# Designing a minibinder for a WH2 domain-containing protein

The target is a WH2 domain-containing protein from Butyricicoccus.

Target sequence (possibly a single domain): MKHPNRATVLCCNLNGTKAAKIKMAAVKLGLRIHTVSPDEFTLPLGRLVGLPAYADAEPLEGELFTQEMLIFHNFTEPQLDAFLAEIRRAGGVRLKAVVTPTNASWCISALYHELEAEHAAIQQQRQAHDENK

Starting binder sequence: MKPKVKVFYPEDILESLREGPGEVRLKSKKGEIRKMKLYLETIDGKEHVAIEYEGEVYRDPLNSGNVIVAILVAVQLAVDDYDLDVEEIEILKQ

Backbone model:
Amino acid sequence: MKHPNRATVLCCNLNGTKAAKIKMAAVKLGLRIHTVSPDEFTLPLGRLVGLPAYADAEPLEGELFTQEMLIFHNFTEPQLDAFLAEIRRAGGVRLKAVVTPTNASWCISALYHELEAEHAAIQQQRQAHDENK
Amino acid sequence: MKPKVKVFYPEDILESLREGPGEVRLKSKKGEIRKMKLYLETIDGKEHVAIEYEGEVYRDPLNSGNVIVAILVAVQLAVDDYDLDVEEIEILKQ
Repeated sequence: MKHPNRATVLCCNLNGTKAAKIKMAAVKLGLRIHTVSPDEFTLPLGRLVGLPAYADAEPLEGELFTQEMLIFHNFTEPQLDAFLAEIRRAGGVRLKAVVTPTNASWCISALYHELEAEHAAIQQQRQAHDENK
Repeated sequence: MKPKVKVFYPEDILESLREGPGEVRLKSKKGEIRKMKLYLETIDGKEHVAIEYEGEVYRDPLNSGNVIVAILVAVQLAVDDYDLDVEEIEILKQ
């Protein structure tokens, strides 16, 4: 990647018409799109989005997953707002995150598990709430 | 407002690419024309669009089922890397 500061979306496990709608929306917004292959799930986020500090970062340990996930890097707020609206129009993607200084060292698989753990914790809290009715 | 780029392509471009390489032509607002080689490549059993420009190759898989989308994603990678000004994209078969 020659311009590591470009707004970039990493696309995991999108297929079919939803992938076409989301990718076309990204093209129309001028976003850089990287379609992540499963063998890249062990690569650090910083390496995938072209951060120089991660150029030679080694693969980490991580499992394959099949769930849709989108990762945003270096979006302005208007860019993100516009793209999120297009994602909703395409049917939505449940797992979404931004690259941060903290998670740049994580591989994609680690990010996926963190997001699922957060969702599971929220759902468990809601189930406990409903049972006390 | 997002920029509008005009895209022209033949309906049979996927079938044509299975027979031999095509071409992408980018026209700038100033009338500059840039040419990219367009072909299909199979990587790990999955068909990809490949764009060659200035000795570098840009790829996107056909995971959407729409070859035009894959071509445009790959072209956008080259456009972004080389800071190209694009008003019009013409996709041509061999």

All structures and binding effects described here are computed predictions, and none has been measured.

## The binder's second helix and the loop after it

Does Asp80Val in the starting binder compromise recognition of the target?

Prediction: No, recognition improves. Asp80, in the binder's second helix, forms salt bridges with the target's Arg6 and Arg32. Valine gives these up and rests against the same arginines, while the binder's Gln76 gains a hydrogen bond to the backbone of the target's Val27. Arginine has a long hydrocarbon stem, so nonpolar packing may be worth more here than charge pairing. This design becomes the baseline.

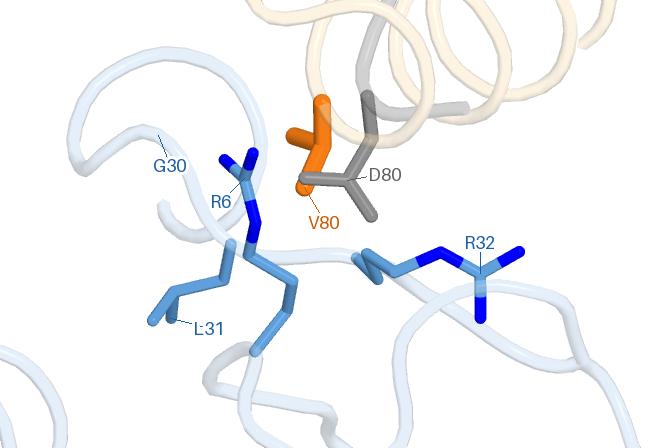
Asp80Val, with the old side chain in gray, the new one in orange, and the target's Arg6, Gly30, Leu31 and Arg32 in blue. These views use one predicted model apiece and draw its polar contacts as dashes; the text counts only contacts that most of the models share.

If Gln76Met went into the binder, would the complex be more or less stable?

Prediction: Less stable. Gln76, a helical turn from Val80, hydrogen-bonds to the target's backbone at Val27 and Leu31. Methionine still touches Val27 but has no amide to make those bonds, which probably accounts for part of the loss. The salt bridge from the binder's Asp81 to the target's Arg32 also disappears. The baseline keeps glutamine.

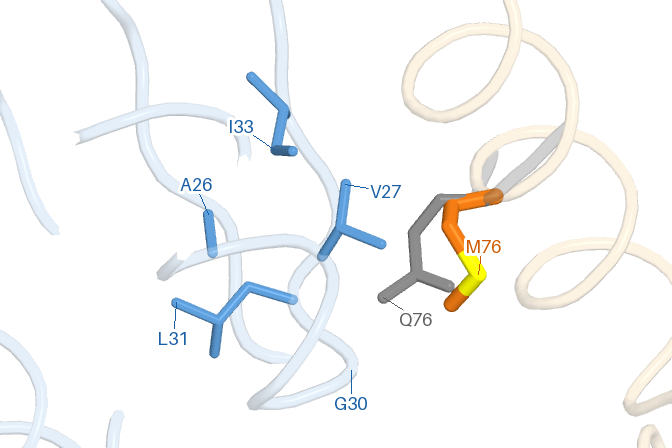
Gln76Met beside the target's Val27, Gly30 and Leu31.

How, does Val69Met change binding to the target?

Prediction: It erodes binding severely. Val69, earlier in the same helix, nestles against Ala20, Lys23 and Met24 on a target helix. With methionine, the binder cannot be placed reliably on the target. A longer side chain may not fit where the helices meet, and valine stays.

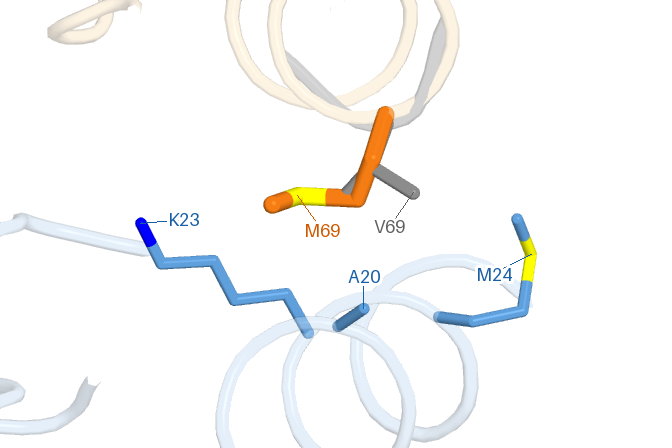
Val69Met with the target's Ala20, Lys23 and Met24.

Does Asp83Trp compromise recognition of the target?

Prediction: Yes, recognition is compromised. Asp83, in the loop after the binder's second helix, pairs its negative charge with the target's Arg6. Tryptophan instead lies against the target's His3 and Arg6. The broad ring apparently suits this spot less than a small charged group does, so the change is dropped.

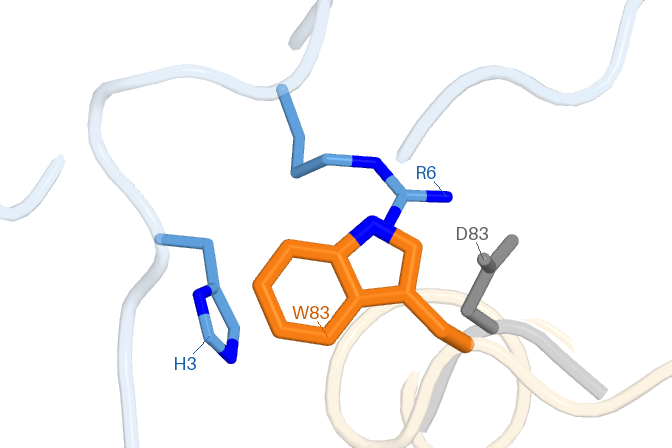
Asp83Trp near the target's His3 and Arg6.

With Val73Tyr in the binder, would the complex be more or less stable?

Prediction: Much less stable. Val73, on the second helix, sits against the target's Lys23 and Ile33. The tyrosine design yields no trustworthy bound arrangement, so its contacts are unknown. Crowding by the large ring is a plausible cause. The baseline is unchanged.

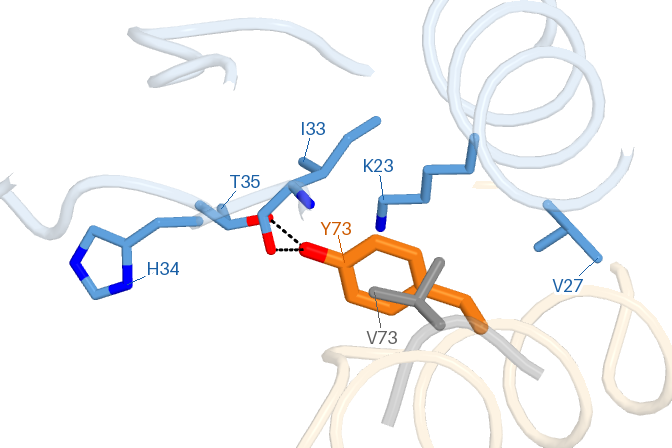
Val73Tyr with the target's Lys23, Val27, Ile33 and Thr35.

What does Gln76Arg do to binding?

Prediction: It erodes binding sharply. Arginine hydrogen-bonds to the backbone of the target's Gly30, replacing glutamine's bonds to Val27 and Leu31. The binder's Asp81 also loses its salt bridge to the target's Arg32. Arginine may be too long to reach the original backbone sites comfortably, and its positive charge may be unwelcome on this basic surface. The change is set aside.

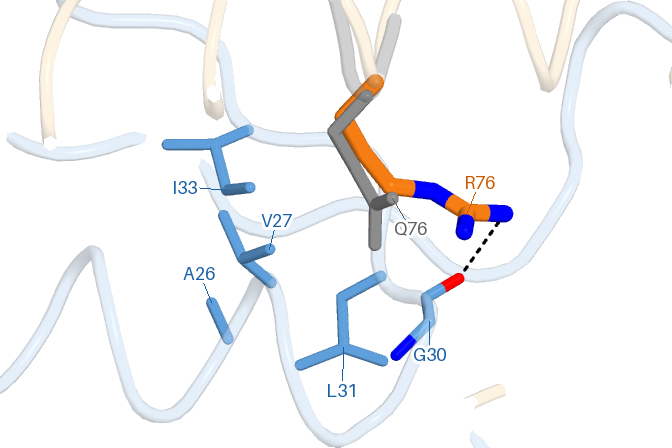
Gln76Arg alongside the target's Val27, Gly30 and Leu31.

## Polar side chains on the fifth strand and second helix

Does Asp60Gln compromise recognition of the target?

Prediction: Yes, recognition is badly compromised. Asp60, on the binder's fifth strand, makes a salt bridge with the target's Lys23 and a hydrogen bond to its Thr35. Glutamine is longer and neutral, and with it the binder's placement becomes uncertain. This suggests that the charge pair helps anchor the interface. Aspartate stays.

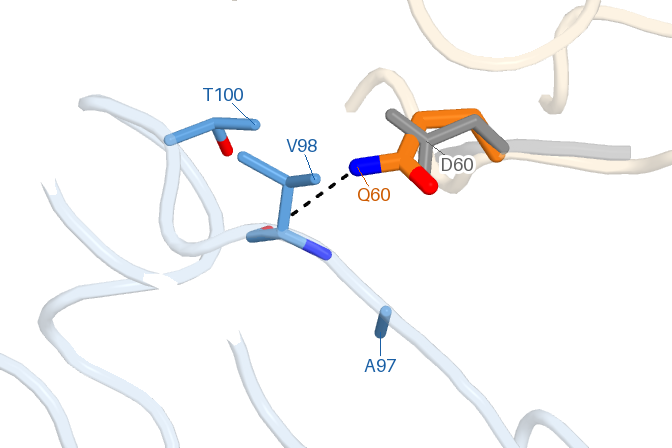
Asp60Gln, with the old binder laid onto the new pose and the target's Ala97, Val98 and Thr100 drawn.

If Asp81Gln went into the binder, would the complex be more or less stable?

Prediction: Far less stable. Asp81, near the end of the second helix, touches the target's His3 and forms a salt bridge with its Arg32. Gln81 is left with a backbone hydrogen bond to His3, and the binder's Leu77 also loses contact with Arg32. A negative charge here seems to help hold that arginine against the helix. The baseline keeps Asp81.

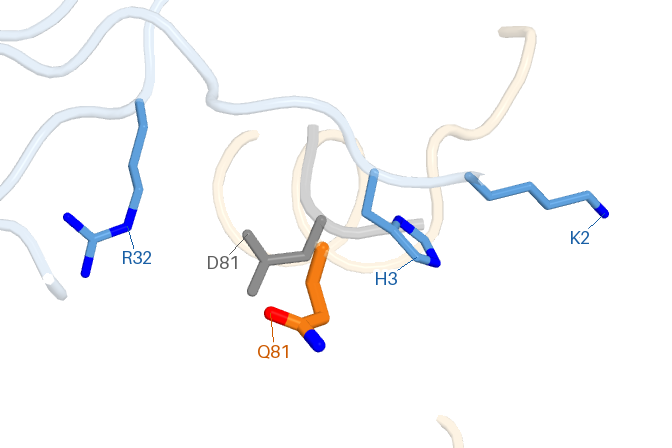
Asp81Gln with the target's Lys2, His3 and Arg32.

Briefly, how does Gln76Asn change binding to the target?

Prediction: It boosts binding. Asparagine carries the same amide on a side chain one carbon shorter. It keeps the hydrogen bond to the target's Leu31 backbone and still touches Val27, though it no longer bonds to it. Elsewhere, the binder's Asp81 gains a hydrogen bond to the target's His3, and Asp83 loses its salt bridge with the target's Arg6. The shorter amide may let the helix seat more comfortably. Asn76 joins Val80 in the baseline.

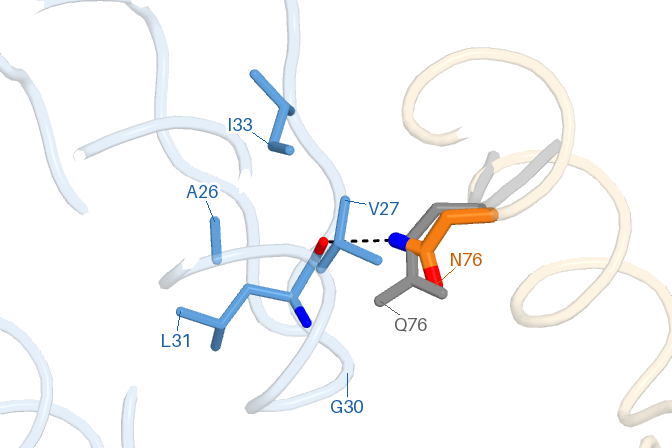
Gln76Asn next to the target's Val27, Gly30 and Leu31.

Does Asn76Leu compromise recognition of the target?

Prediction: Yes, severely. Leucine is similar in shape to asparagine and leans on the target's Val27 and Gly30, but its side chain cannot hydrogen-bond to Leu31. The binder also loses Leu77's contact with the target's Arg32 and Val80's backbone bond to the target's Arg6. As with methionine, nonpolar contact seems a poor substitute for the amide. Asparagine stays.

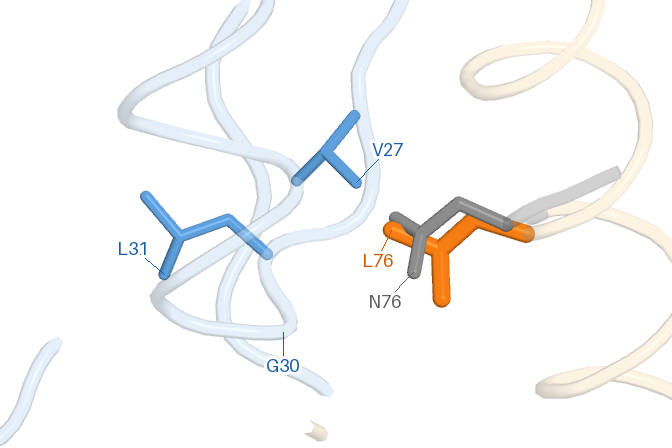
Asn76Leu with the target's Val27, Gly30 and Leu31.

## The binder's N-terminal loop

If Met1Leu went into the binder, would the complex be more or less stable?

Prediction: About equally stable. The binder's Met1 only grazes the target's Lys28, Leu29 and Gly30. Leu1 touches the target's Val27 and makes backbone-to-backbone hydrogen bonds with Val27 and Lys28. The binder's Tyr82 also meets the target's own Met1, while Asp81 loses its hydrogen bond to the target's His3. These shifts may cancel, or contacts at a chain end may count for little. The change is not carried forward.

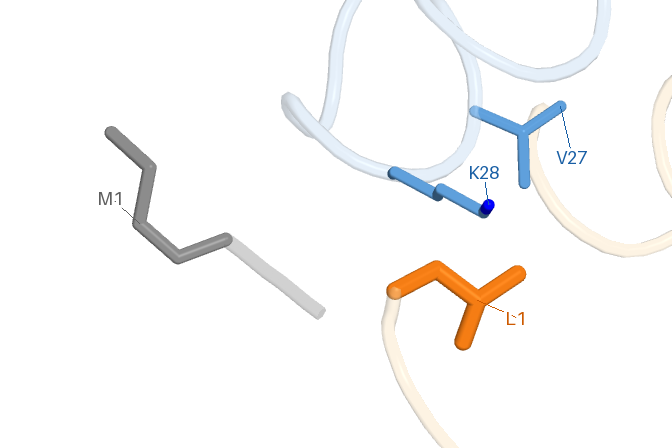
Met1Leu near the target's Val27 and Lys28, with the old binder superimposed on the new pose.

How does Pro3Ile change binding to the target?

Prediction: It erodes binding. Neither proline nor isoleucine holds a lasting contact with the target from this loop position. The binder's Asp81 loses its hydrogen bond to the target's His3, but so it does with Met1Leu, and the contacts leave this result unexplained. Proline stays.

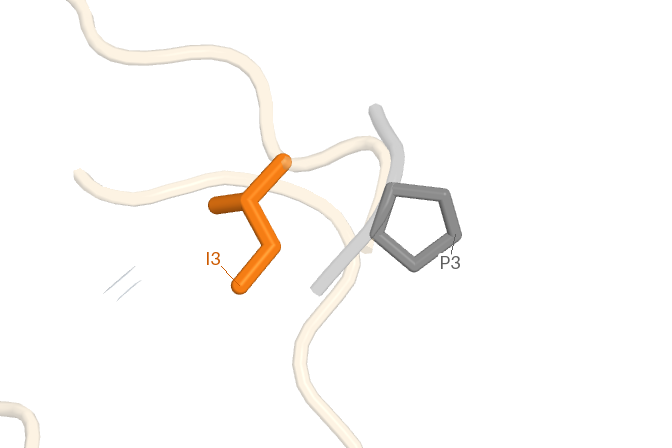
Pro3Ile, with the old binder laid onto the new pose and no target residue near enough to draw.

## Facing the target's arginines and lysines

Does Val80Asp, which restores the starting residue, compromise recognition of the target?

Prediction: Yes, recognition is compromised. Aspartate recovers its salt bridges with the target's Arg6 and Arg32, and the binder's Asp83 pairs with Arg6 again. Earlier in the helix, however, Val69 loses contact with the target's Met24, and Asn76 with the target's Val27. Salt bridges must repay the cost of stripping water from their charges, and here they apparently fail to make up for the lost packing. The baseline keeps valine.

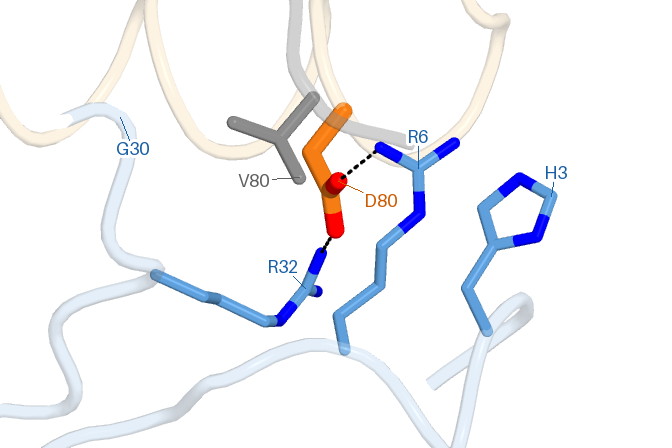
Val80Asp with the target's His3, Arg6, Gly30 and Arg32.

With Asp60Ser in the binder, would the complex be more or less stable?

Prediction: Much less stable. Serine can form hydrogen bonds, but it is short and neutral, so it cannot replace the fifth strand's salt bridge to the target's Lys23. No dependable bound structure emerges to show whether the bond to the target's Thr35 survives. Lost charge is again the likely cause, and the change is dropped.

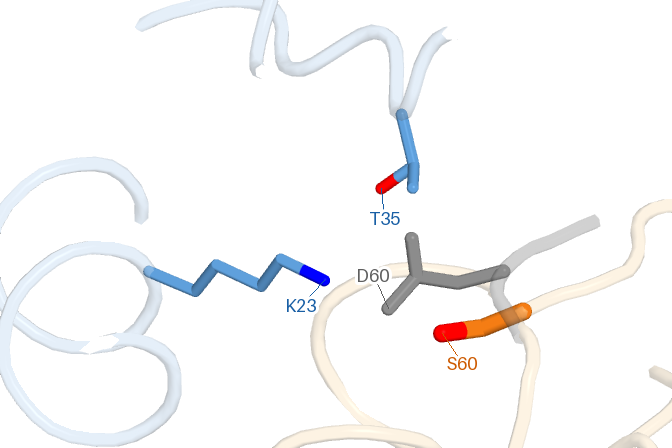
Asp60Ser with the target's Lys23 and Thr35.

What does Asp60Asn do to binding?

Prediction: It erodes binding severely. Asparagine nearly matches aspartate in size and shape, yet the binder's position on the target is again unresolved. Together with glutamine and serine, this points to the negative charge facing the target's Lys23 as the feature that matters. Asp60 remains in the baseline.

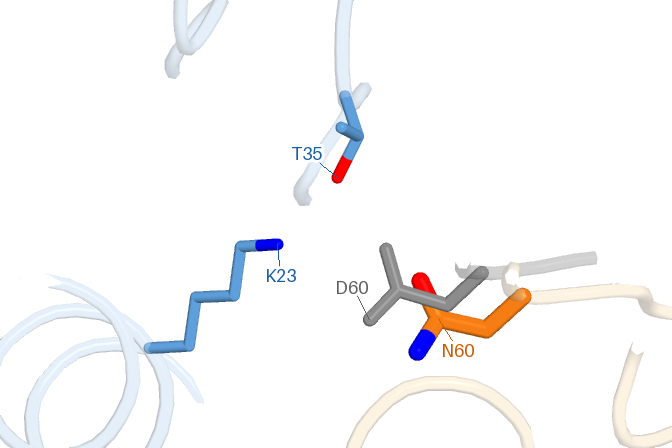
Asp60Asn with the target's Lys23 and Thr35.

Does Leu77Asn compromise recognition of the target?

Prediction: No, recognition improves. Leu77, in the second helix, rests against Arg32 on a target strand. Asparagine keeps that contact and adds a hydrogen bond to the backbone of the neighboring Ile33. The gain probably comes from satisfying a backbone group that leucine's side chain cannot. This design becomes the baseline.

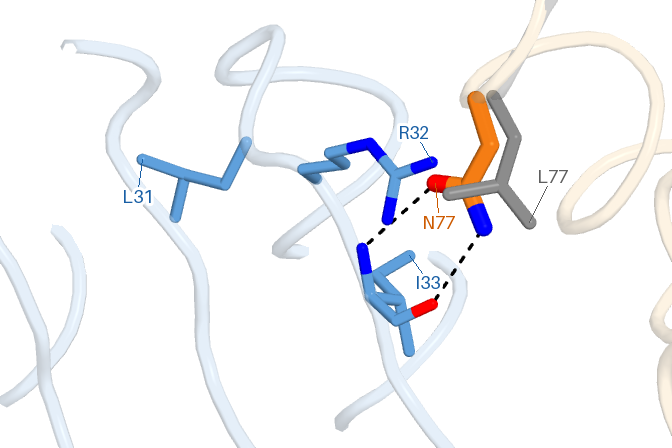
Leu77Asn beside the target's Leu31, Arg32 and Ile33.

If Pro3Thr went into the binder, would the complex be more or less stable?

Prediction: About equally stable. In this baseline, Pro3 in the N-terminal loop just brushes the target's Lys28, and threonine makes no persistent contact. Little seems to be lost or gained at the interface, and proline stays.

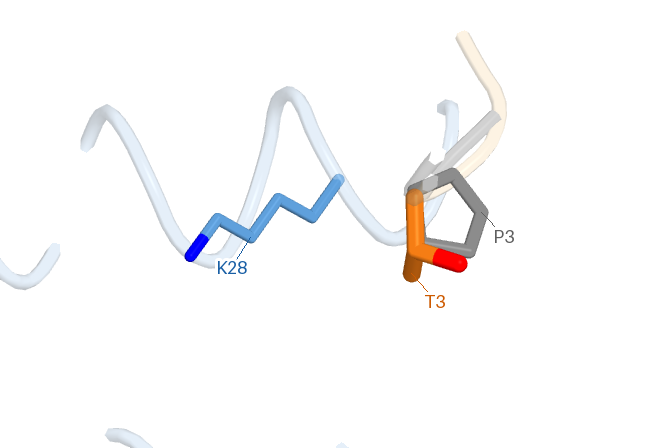
Pro3Thr with the target's Lys28.

## The interface as a whole

The best design carries Gln76Asn + Leu77Asn + Asp80Val. It is predicted to bind far better than the starting binder, and its interface is modelled with confidence.

Final binder sequence: MKPKVKVFYPEDILESLREGPGEVRLKSKKGEIRKMKLYLETIDGKEHVAIEYEGEVYRDPLNSGNVIVAILVAVNNAVVDYDLDVEEIEILKQ

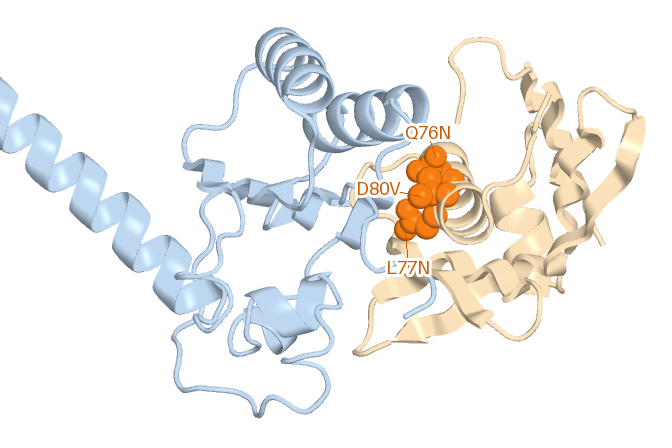
The whole final complex, with the target in pale blue, the binder in pale orange, and the side chains that differ from the start as orange spheres.

The predictions favor a binder that offers short amides to the target's backbone: Asn76 for Leu31, and Asn77 for Ile33. They also favor compact nonpolar side chains along the binder's second helix, with Val69 and Val73 around the target's Lys23, and Val80 against its Arg6. Negative charge is favored at particular sites, chiefly Asp60 opposite the target's Lys23 and Asp81 opposite its Arg32. At position 80, valine is preferred despite the salt bridges that aspartate can make.

The predictions argue against neutralizing the binder's Asp60 or Asp81, adding bulk at positions 69, 73 or 83, and placing a nonpolar or long, positively charged side chain at 76. The changes tried in the N-terminal loop bring no expected gain. What the predictions reward on this target is close packing and hydrogen bonds to its backbone, with the anchoring charge pairs left intact.